The target is a chromosomal replication initiator DnaA C-terminal domain-containing protein from an unclassified Sphingobacterium: MTPLIYAGLDRPFRMAFTNRYQDPIVYTVYELMNVTQEEIASKSRLRKLSVARCLISYFLRRDTSMSLLEIGEVFGGRDHSTVIYQINQYKDLYTTDKHFRSLADKIQSRLANYDQKRSKSRI

The starting binder is an antibody Fv with heavy and light variable domains: VH: QVELVQSGAEVKKPGESLKISCKGSGYTFTNYIIGWVRQAPGKGLEWMGEINPANSNTEYSPSFQGQVTISADKSISTAYLQWSSLKASDTAMYYCARVKGLVPAFAYWGQGTLVTVSS VL: DIALTQPASVSGSPGQSITISCTGTSSDIGIFPAFSWYQQHPGKAPKLMIYEGRMRPSGVSNRFSGSKSGNTASLTISGLQAEDEADYYCSSWDLIEGILVFGGGTKLTVL

Computed backbone of the complex, before any changes:
Amino acid sequence: MTPLIYAGLDRPFRMAFTNRYQDPIVYTVYELMNVTQEEIASKSRLRKLSVARCLISYFLRRDTSMSLLEIGEVFGGRDHSTVIYQINQYKDLYTTDKHFRSLADKIQSRLANYDQKRSKSRI
Amino acid sequence: QVELVQSGAEVKKPGESLKISCKGSGYTFTNYIIGWVRQAPGKGLEWMGEINPANSNTEYSPSFQGQVTISADKSISTAYLQWSSLKASDTAMYYCARVKGLVPAFAYWGQGTLVTVSS
Amino acid sequence: DIALTQPASVSGSPGQSITISCTGTSSDIGIFPAFSWYQQHPGKAPKLMIYEGRMRPSGVSNRFSGSKSGNTASLTISGLQAEDEADYYCSSWDLIEGILVFGGGTKLTVL
């Protein structure tokens, strides 16, 4: 067990806050699915948490410069093969599951709105 | 067992410099962000900014950008808040606080440092 | 400008339940995702009571509970005790500005 590195579900500040898209992605999923960071970082295999991890993995990989290892640290230190699995599961579910697709599309819409608002506020 | 111990109260005059400290113990200092929070007499809490002690990266509230300097010395597990020229309006209680983790929640707080700036 | 609005004061009698509200100035749910609540007794540092909207740190009584509905977070204290008399602050991360925001505070009086 690696308690101090992951005891508080911690990440170095530069990993967590050097790419602002990480914060909107993770928090958008938390809000829409009513999950917490501690739940996401846990070993729980609840379907709700598995779906949330797939969504987070896909959008973080697509929209940030995070490595697969860095993404796995969001999930309590999951390895890169688990992150690859989650990304592939997203792609499969997006094409085959109508309810998953609706949720993913809602997340995408909110992320686009966030980006637009941030562009305007920085003028 | 996590503890944040701040330097003692300060009485200063306008124009003087000041550097106050916050020493962390009972945890790995470089694994957690330290924030600084101001509370003027009889007023609410204000987030001033924060530092990642692992790499010295800082973030400041727009209200305090350019007004203070946040720093850390990881070899002695200590964070600092510094003014180059104090104003009477800087009279306040200053807290350091450690985040719980990736979320913006301060789980551990120092005892506070009262700074009084008067002519 | 993003603000978290709290009532200036609330009161209750021993044994009652009370609720303190914290409302963001924007109706956009994605702006204020993770509410925290702090208790502050006079002359003392704040203490974290609730994080991530509903989670209690170890050592915090289950008489304290947090919830969120839309853009409003609520702290509920059941079974009020004299020691609960304090100032209460909400906080959240402003995702648009990338800063932490505190509410103005609520003074709880136990009568």
């Amino acid at each position: 067990m690696t308690p101090l590195i992951y005891a508080g579900l911690d990440r170095p500040f530069r990993m967590a806050f050097t790419n602002r898209y990480q914060d909107p992605i993770v928090y958008t999923v938390y809000e829409l699915m009513n999950v917490t960071q501690e739940e996401i970082a846990s070993k729980s295999r609840l379907r709700k948490l598995s779906v949330a991890r797939c969504l987070i993995s896909y959008f973080l990989r697509r929209d940030t410069s995070m490595s697969l290892l860095e993404i796995g640290e969001v999930f309590g230190g999951r390895d890169h093969s688990t992150v690859i699995y989650q990304i592939n599961q997203y792609k499969d579910l997006y094409t085959t599951d109508k309810h998953f697709r609706s949720l993913a599309d809602k997340i995408q819409s909110r992320l686009a709105n966030y980006d637009q608002k941030r562009s305007k506020s920085r003028i | 067992q996590v503890e944040l111990v701040q330097s003692g109260a300060e009485v200063k005059k306008p124009g003087e410099s000041l550097k106050i400290s916050c020493k962390g113990s009972g945890y790995t200092f470089t694994n957690y962000i330290i924030g600084w929070v101001r509370q003027a007499p009889g007023k609410g809490l204000e987030w001033m900014g924060e530092i990642n002690p692992a790499n010295s990266n800082t973030e400041y509230s727009p209200s305090f950008q350019g007004q203070v300097t946040i720093s850390a010395d990881k070899s002695i597990s200590t964070a600092y808040l510094q003014w180059s020229s104090l104003k009477a309006s800087d009279t306040a209680m200053y807290y350091c606080a450690r985040v719980k983790g990736l979320v913006p929640a301060f789980a551990y707080w120092g005892q506070g440092t009262l700074v009084t700036v008067s002519s | 400008d993003i603000a978290l609005t709290q009532p200036a004061s609330v009161s209750g009698s021993p044994g009652q339940s009370i609720t303190i509200s914290c409302t963001g100035t924007s109706s956009d749910i994605g702006i204020f995702p993770a509410f925290s609540w702090y208790q502050q007794h006079p002359g003392k540092a704040p203490k974290l009571m609730i994080y991530e909207g509903r989670m209690r740190p170890s050592g915090v009584s289950n008489r304290f509970s947090g919830s969120k509905s839309g853009n409003t977070a609520s702290l509920t204290i059941s079974g009020l005790q004299a020691e609960d008399e304090a100032d209460y602050y909400c906080s959240s991360w402003d995702l648009i500005e990338g800063i932490l925001v505190f509410g103005g505070g609520t003074k709880l009086t136990v009568l």

The site combines helical target residues, including Tyr27, Glu31, Gln37, Tyr114 and Lys117, with loops around Thr18 to Gln22 and Arg118 to Arg122. Binder residues are marked heavy or light and numbered sequentially along each chain; unmarked residues belong to the target. Every structure and binding outcome described here is computed, not measured. Each step alters the working design, the best one so far.

What happens when light P33L in CDR-L1 is combined with light G98K in CDR-L3?

Prediction: The pair is neutral in the calculation and is not kept. Light Pro33 rests against Tyr27, and leucine holds that contact while also reaching Glu31. Light Gly98 has no stable partner, whereas lysine puts a positive charge near Arg118. The pose shifts. Extra packing and repulsion may cancel, but neither change is tested alone.

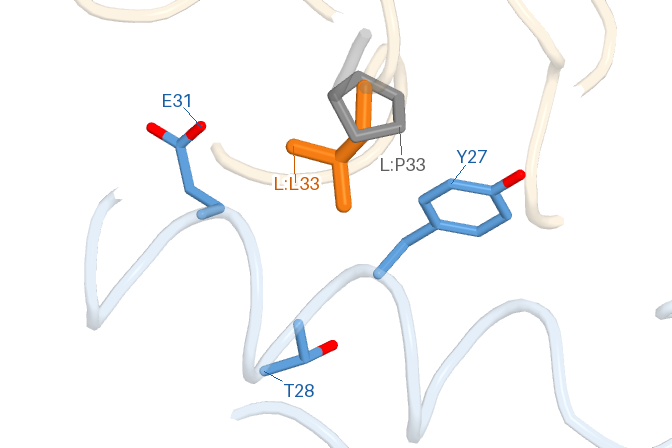
Light P33L is shown near Tyr27, Thr28 and Glu31, with the old side chain gray, the new one orange and the target blue. Each close-up shows one of several predicted models, with close polar atoms joined by dashes; the text follows the consensus of the predictions, so the two can differ.

What does heavy N55E do in CDR-H2?

Prediction: The modelled interface is about as good as before, and the working design stays. Heavy Asn55 only grazes Arg14. Glutamate could in principle pair with that arginine, but it finds no lasting partner in the shifted pose.

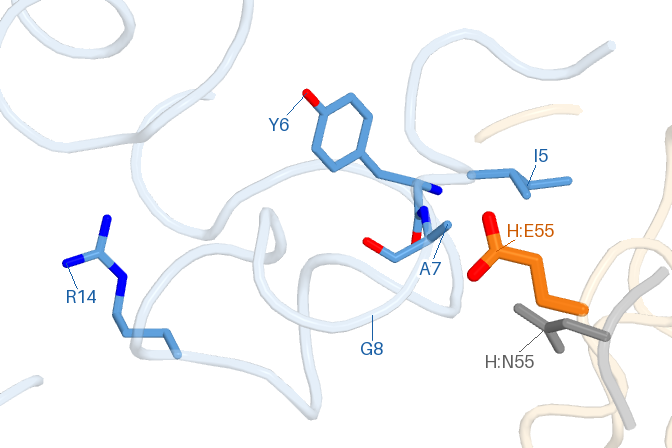
Heavy N55E is shown with target residues Ile5 to Gly8 and Arg14.

How does light W93K fare in CDR-L3?

Prediction: It brings a large predicted loss and is dropped. Light Trp93 just brushes Asp23, yet the lysine variant cannot be placed reliably on the target. So slight a contact does not explain the loss; perhaps a charged side chain supports the loop less well than a hydrophobic one.

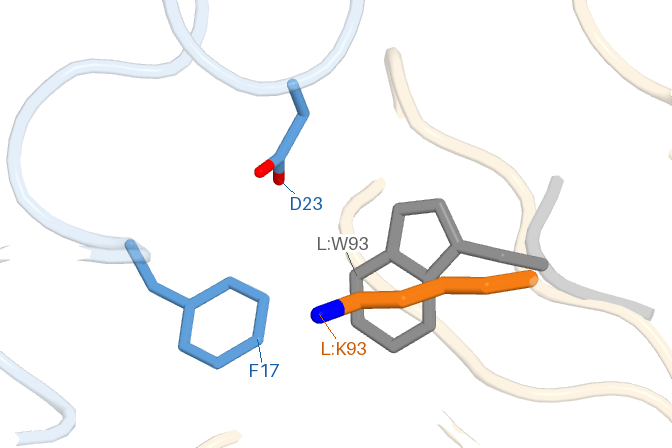
Light W93K is overlaid on the earlier pose beside Phe17 and Asp23.

What follows from light E97P, farther along that loop?

Prediction: The variant is predicted to bind worse, so glutamate stays. Light Glu97 makes only a glancing contact with Ser121, and with proline the binding pose is uncertain. Proline restricts the backbone and removes its amide hydrogen, which may disturb the loop.

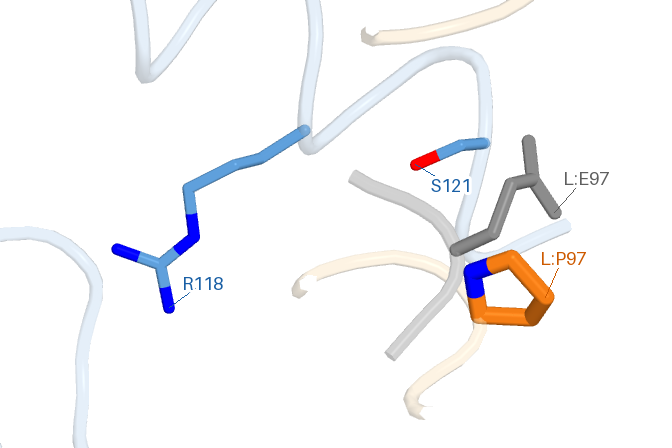
Light E97P is shown near Arg118 and Ser121.

What is the effect of light E52I in CDR-L2?

Prediction: The calculation strongly disfavors it, and it is set aside. Light Glu52 lies against Thr36 and Gln37 and hydrogen-bonds to the Gln37 backbone, though it sits near the similarly charged Glu38. Isoleucine yields no dependable pose, suggesting that the polar contact matters more than relief from repulsion.

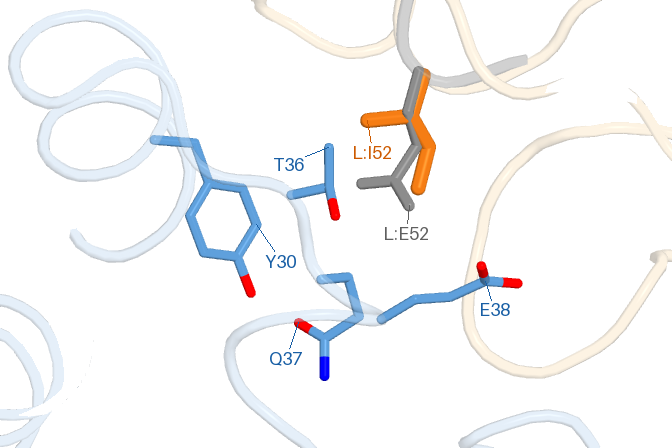
Light E52I is overlaid on the earlier pose with Tyr30, Thr36, Gln37 and Glu38.

How does the interface respond to light A34R in CDR-L1?

Prediction: The change is predicted to be neutral, so alanine remains. Like light Ala34, arginine contacts Tyr27, and it adds packing against Tyr30 and hydrogen bonds to the backbones of Tyr30 and Val35. However, the pose moves and light Arg54 loses its salt bridge to Glu39, possibly offsetting the additions.

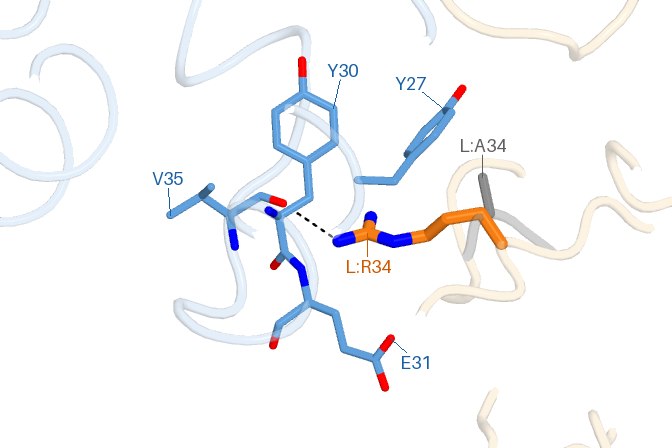
Light A34R is shown among Tyr27, Tyr30, Glu31 and Val35.

What comes of light R54L in CDR-L2?

Prediction: This variant is predicted to bind far worse and is discarded. Light Arg54 hydrogen-bonds to the Asn34 backbone and pairs with Glu39. A leucine side chain can do neither, which may be why no convincing pose emerges.

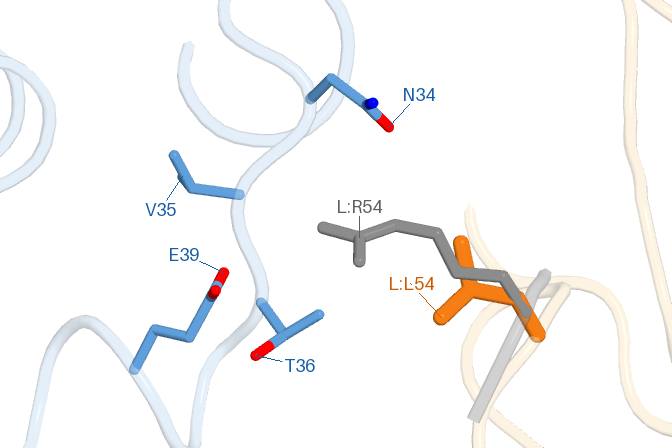
Light R54L is shown with Asn34, Val35, Thr36 and Glu39.

What do heavy G101A in CDR-H3 and light P33A in CDR-L1 do together?

Prediction: The modelled interface improves, and both enter the working design. Heavy position 101 has no stable target contact before or after, while light Ala33 meets Tyr27 as proline did. The new contacts arise elsewhere as the pose shifts: heavy Glu50 hydrogen-bonds to Tyr21, heavy Pro104 packs against that tyrosine, and light Glu97 hydrogen-bonds to Ser121. Altered loop flexibility could be responsible, but neither change can be credited alone.

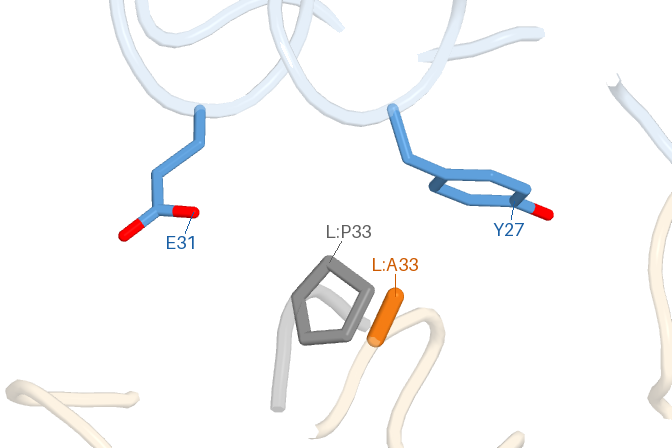
Light P33A is shown beside Tyr27 and Glu31.

What about light I31R, also in CDR-L1?

Prediction: It gives a predicted gain and is carried forward. Light Ile31 has no persistent target contact and arginine merely skims Tyr114, so direct contact explains little. The benefit may come from its neighbors: light Asp28 gains a hydrogen bond to Asn113, light Ala33 packs against Glu31, and the light Ala34 backbone bonds to Glu31. The three contacts gained in the previous step disappear.

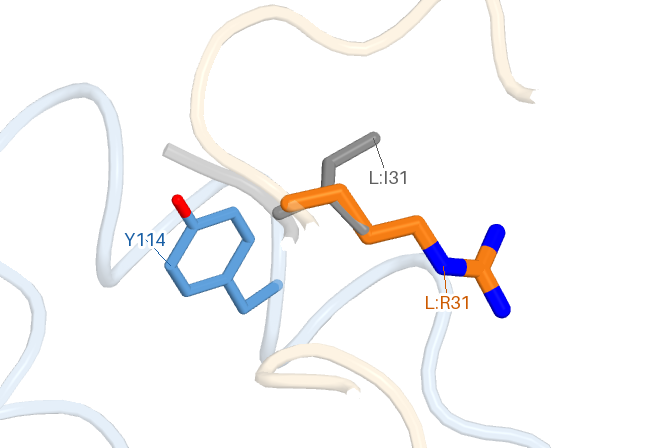
Light I31R is shown near Tyr114, with the old binder overlaid on the new pose.

What happens with light W93L in CDR-L3?

Prediction: Leucine is favored by the calculation and joins the working design. Light Trp93 by now rests against Asp23, whereas leucine packs against Gln22 and Tyr27. Heavy Ile33 and the heavy Thr58 backbone gain contacts with Thr18, and heavy Glu50 hydrogen-bonds to Gln22, while some light-chain contacts with Glu31, Thr36 and Glu38 lapse. Given the earlier lysine result, the position appears to suit a smaller side chain that is still nonpolar.

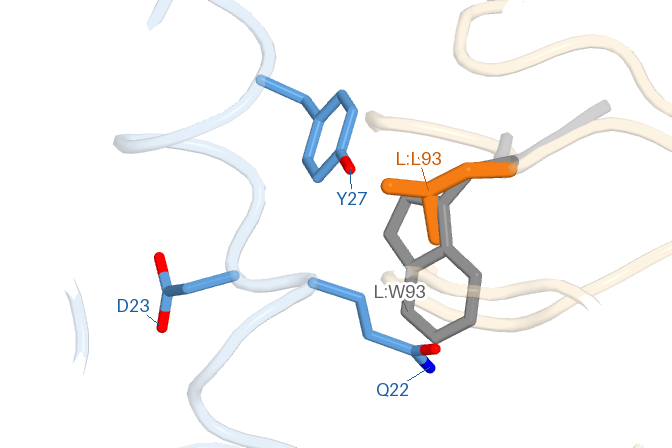
Light W93L is shown with Gln22, Asp23 and Tyr27.

How does light E97D, a shorter acid in CDR-L3, compare?

Prediction: It is predicted to be deleterious and is not kept. Light Glu97 now hydrogen-bonds to both the backbone and side chain of Ser119, and aspartate does the same. Light Tyr51 and light Glu52 even gain hydrogen bonds, so the contacts do not explain the loss.

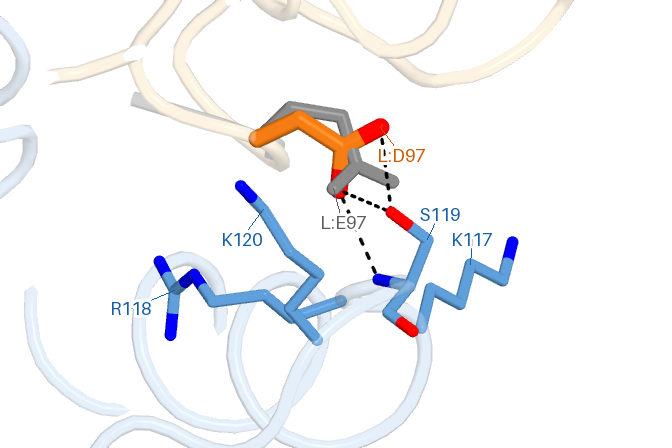
Light E97D is shown alongside Lys117, Arg118, Ser119 and Lys120.

What does light G30V do in CDR-L1?

Prediction: The modelled interface deteriorates sharply, and glycine stays. Valine retains the backbone hydrogen bond that light Gly30 makes to Tyr114 and adds packing against Glu31. But the pose shifts, and the heavy-chain contacts recently gained at Thr18 and Gln22 are lost. The added bulk may reposition the binder at the expense of that patch.

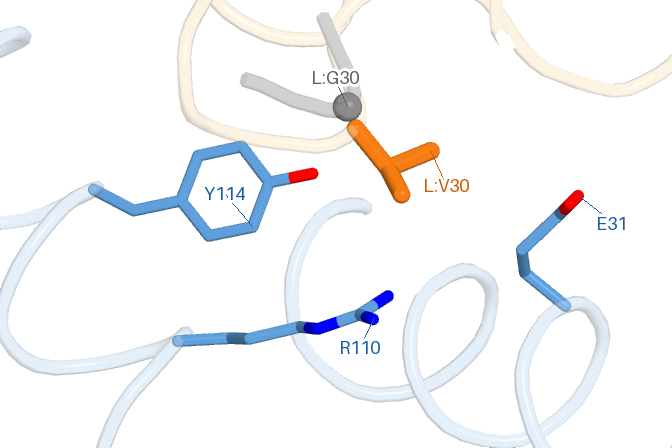
Light G30V is shown with Glu31, Arg110 and Tyr114, with the old binder overlaid on the new pose.

What results from light L93I, an exchange of isomers in CDR-L3?

Prediction: There is a predicted loss, so leucine is retained. Where light Leu93 packs against Gln22 and Tyr27, isoleucine only grazes Arg20 and Asp23. In the shifted pose, the heavy chain trades contacts at Thr18, Asn19 and Gln22 for others at Phe13 and Phe17. Hydrophobicity alone seems insufficient, and branching nearer the backbone probably fits less well.

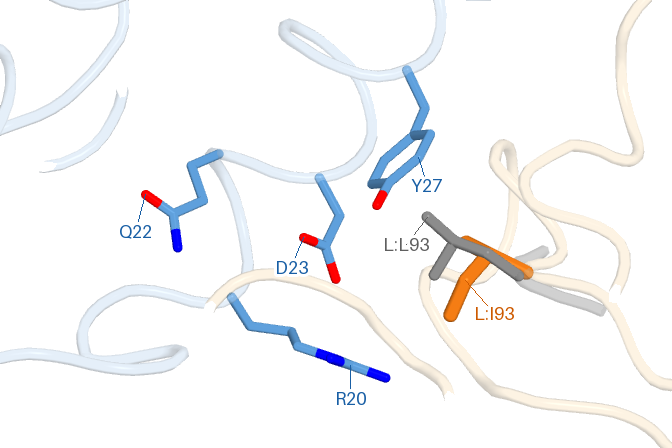
Light L93I is shown among Arg20, Gln22, Asp23 and Tyr27.

How do light L95M and light I96F fare together in CDR-L3?

Prediction: The pair is strongly disfavored by the calculation, and neither is kept. Light Met95 preserves leucine's packing against Pro24, Tyr27 and Tyr114 and adds Thr28. Light Phe96 still meets Tyr114 and Lys117 but no longer packs against Arg118. Both positions lose their backbone hydrogen bonds to Arg118, and bonds to Thr18, Asn113 and Lys120 vanish elsewhere, despite gains around Thr36 to Glu38. The longer side chains may displace the loop, though their effects cannot be separated.

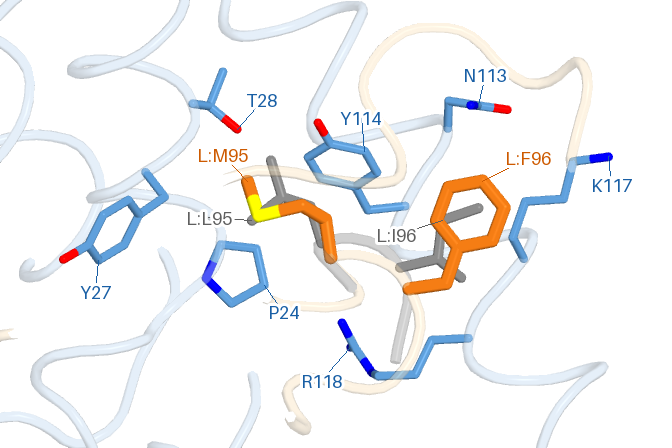
Light L95M and light I96F are shown with Pro24, Tyr27, Thr28, Tyr114, Lys117 and Arg118.

The best design overall carries heavy G101A with light I31R, P33A and W93L, and has a confidently modelled interface. It is predicted to bind far better than the start: VH: QVELVQSGAEVKKPGESLKISCKGSGYTFTNYIIGWVRQAPGKGLEWMGEINPANSNTEYSPSFQGQVTISADKSISTAYLQWSSLKASDTAMYYCARVKALVPAFAYWGQGTLVTVSS VL: DIALTQPASVSGSPGQSITISCTGTSSDIGRFAAFSWYQQHPGKAPKLMIYEGRMRPSGVSNRFSGSKSGNTASLTISGLQAEDEADYYCSSLDLIEGILVFGGGTKLTVL

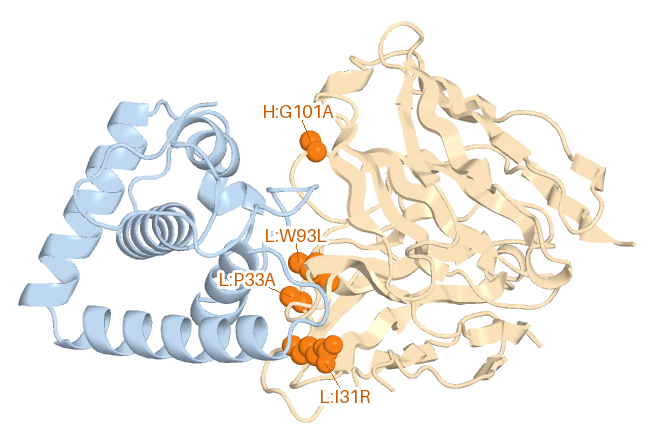
The final complex has the target in pale blue, the binder in pale orange and the side chains that differ from the start as orange spheres.

What does this target want from a binder?

The predictions favor nonpolar light-chain packing around Tyr27 and Tyr114: alanine at light 33 and 34, leucine at light 93 and 95, and isoleucine at light 96. Light 93 is sensitive to shape, while light 34 tolerates arginine in the starting design. Glycine is preferred at light 30 and arginine at light 31; the alanines at heavy 101 and light 33 are supported only as a pair.

Polar contacts surround this center in the model. Light Asp28 pairs with Lys117, light Lys68 with Glu31 and heavy Glu59 with Arg122. Light Glu52 hydrogen-bonds to Tyr27, light Glu97 to Ser119 and the CDR-L3 backbone to Arg118. CDR-H2 holds Thr18 and Gln22, while CDR-H3 adds packing at Tyr21, Gln22, Tyr27 and Gln37.

The calculations disfavor lysine or isoleucine at light 93, valine at light 30, proline or aspartate at light 97, and methionine with phenylalanine at light 95 and 96. They also disfavor the hydrophobic replacements tried for light Glu52 and light Arg54, although that arginine is not among the final contacts. Added local contact is not enough for a predicted gain, especially when it costs hydrogen bonds or salt bridges elsewhere.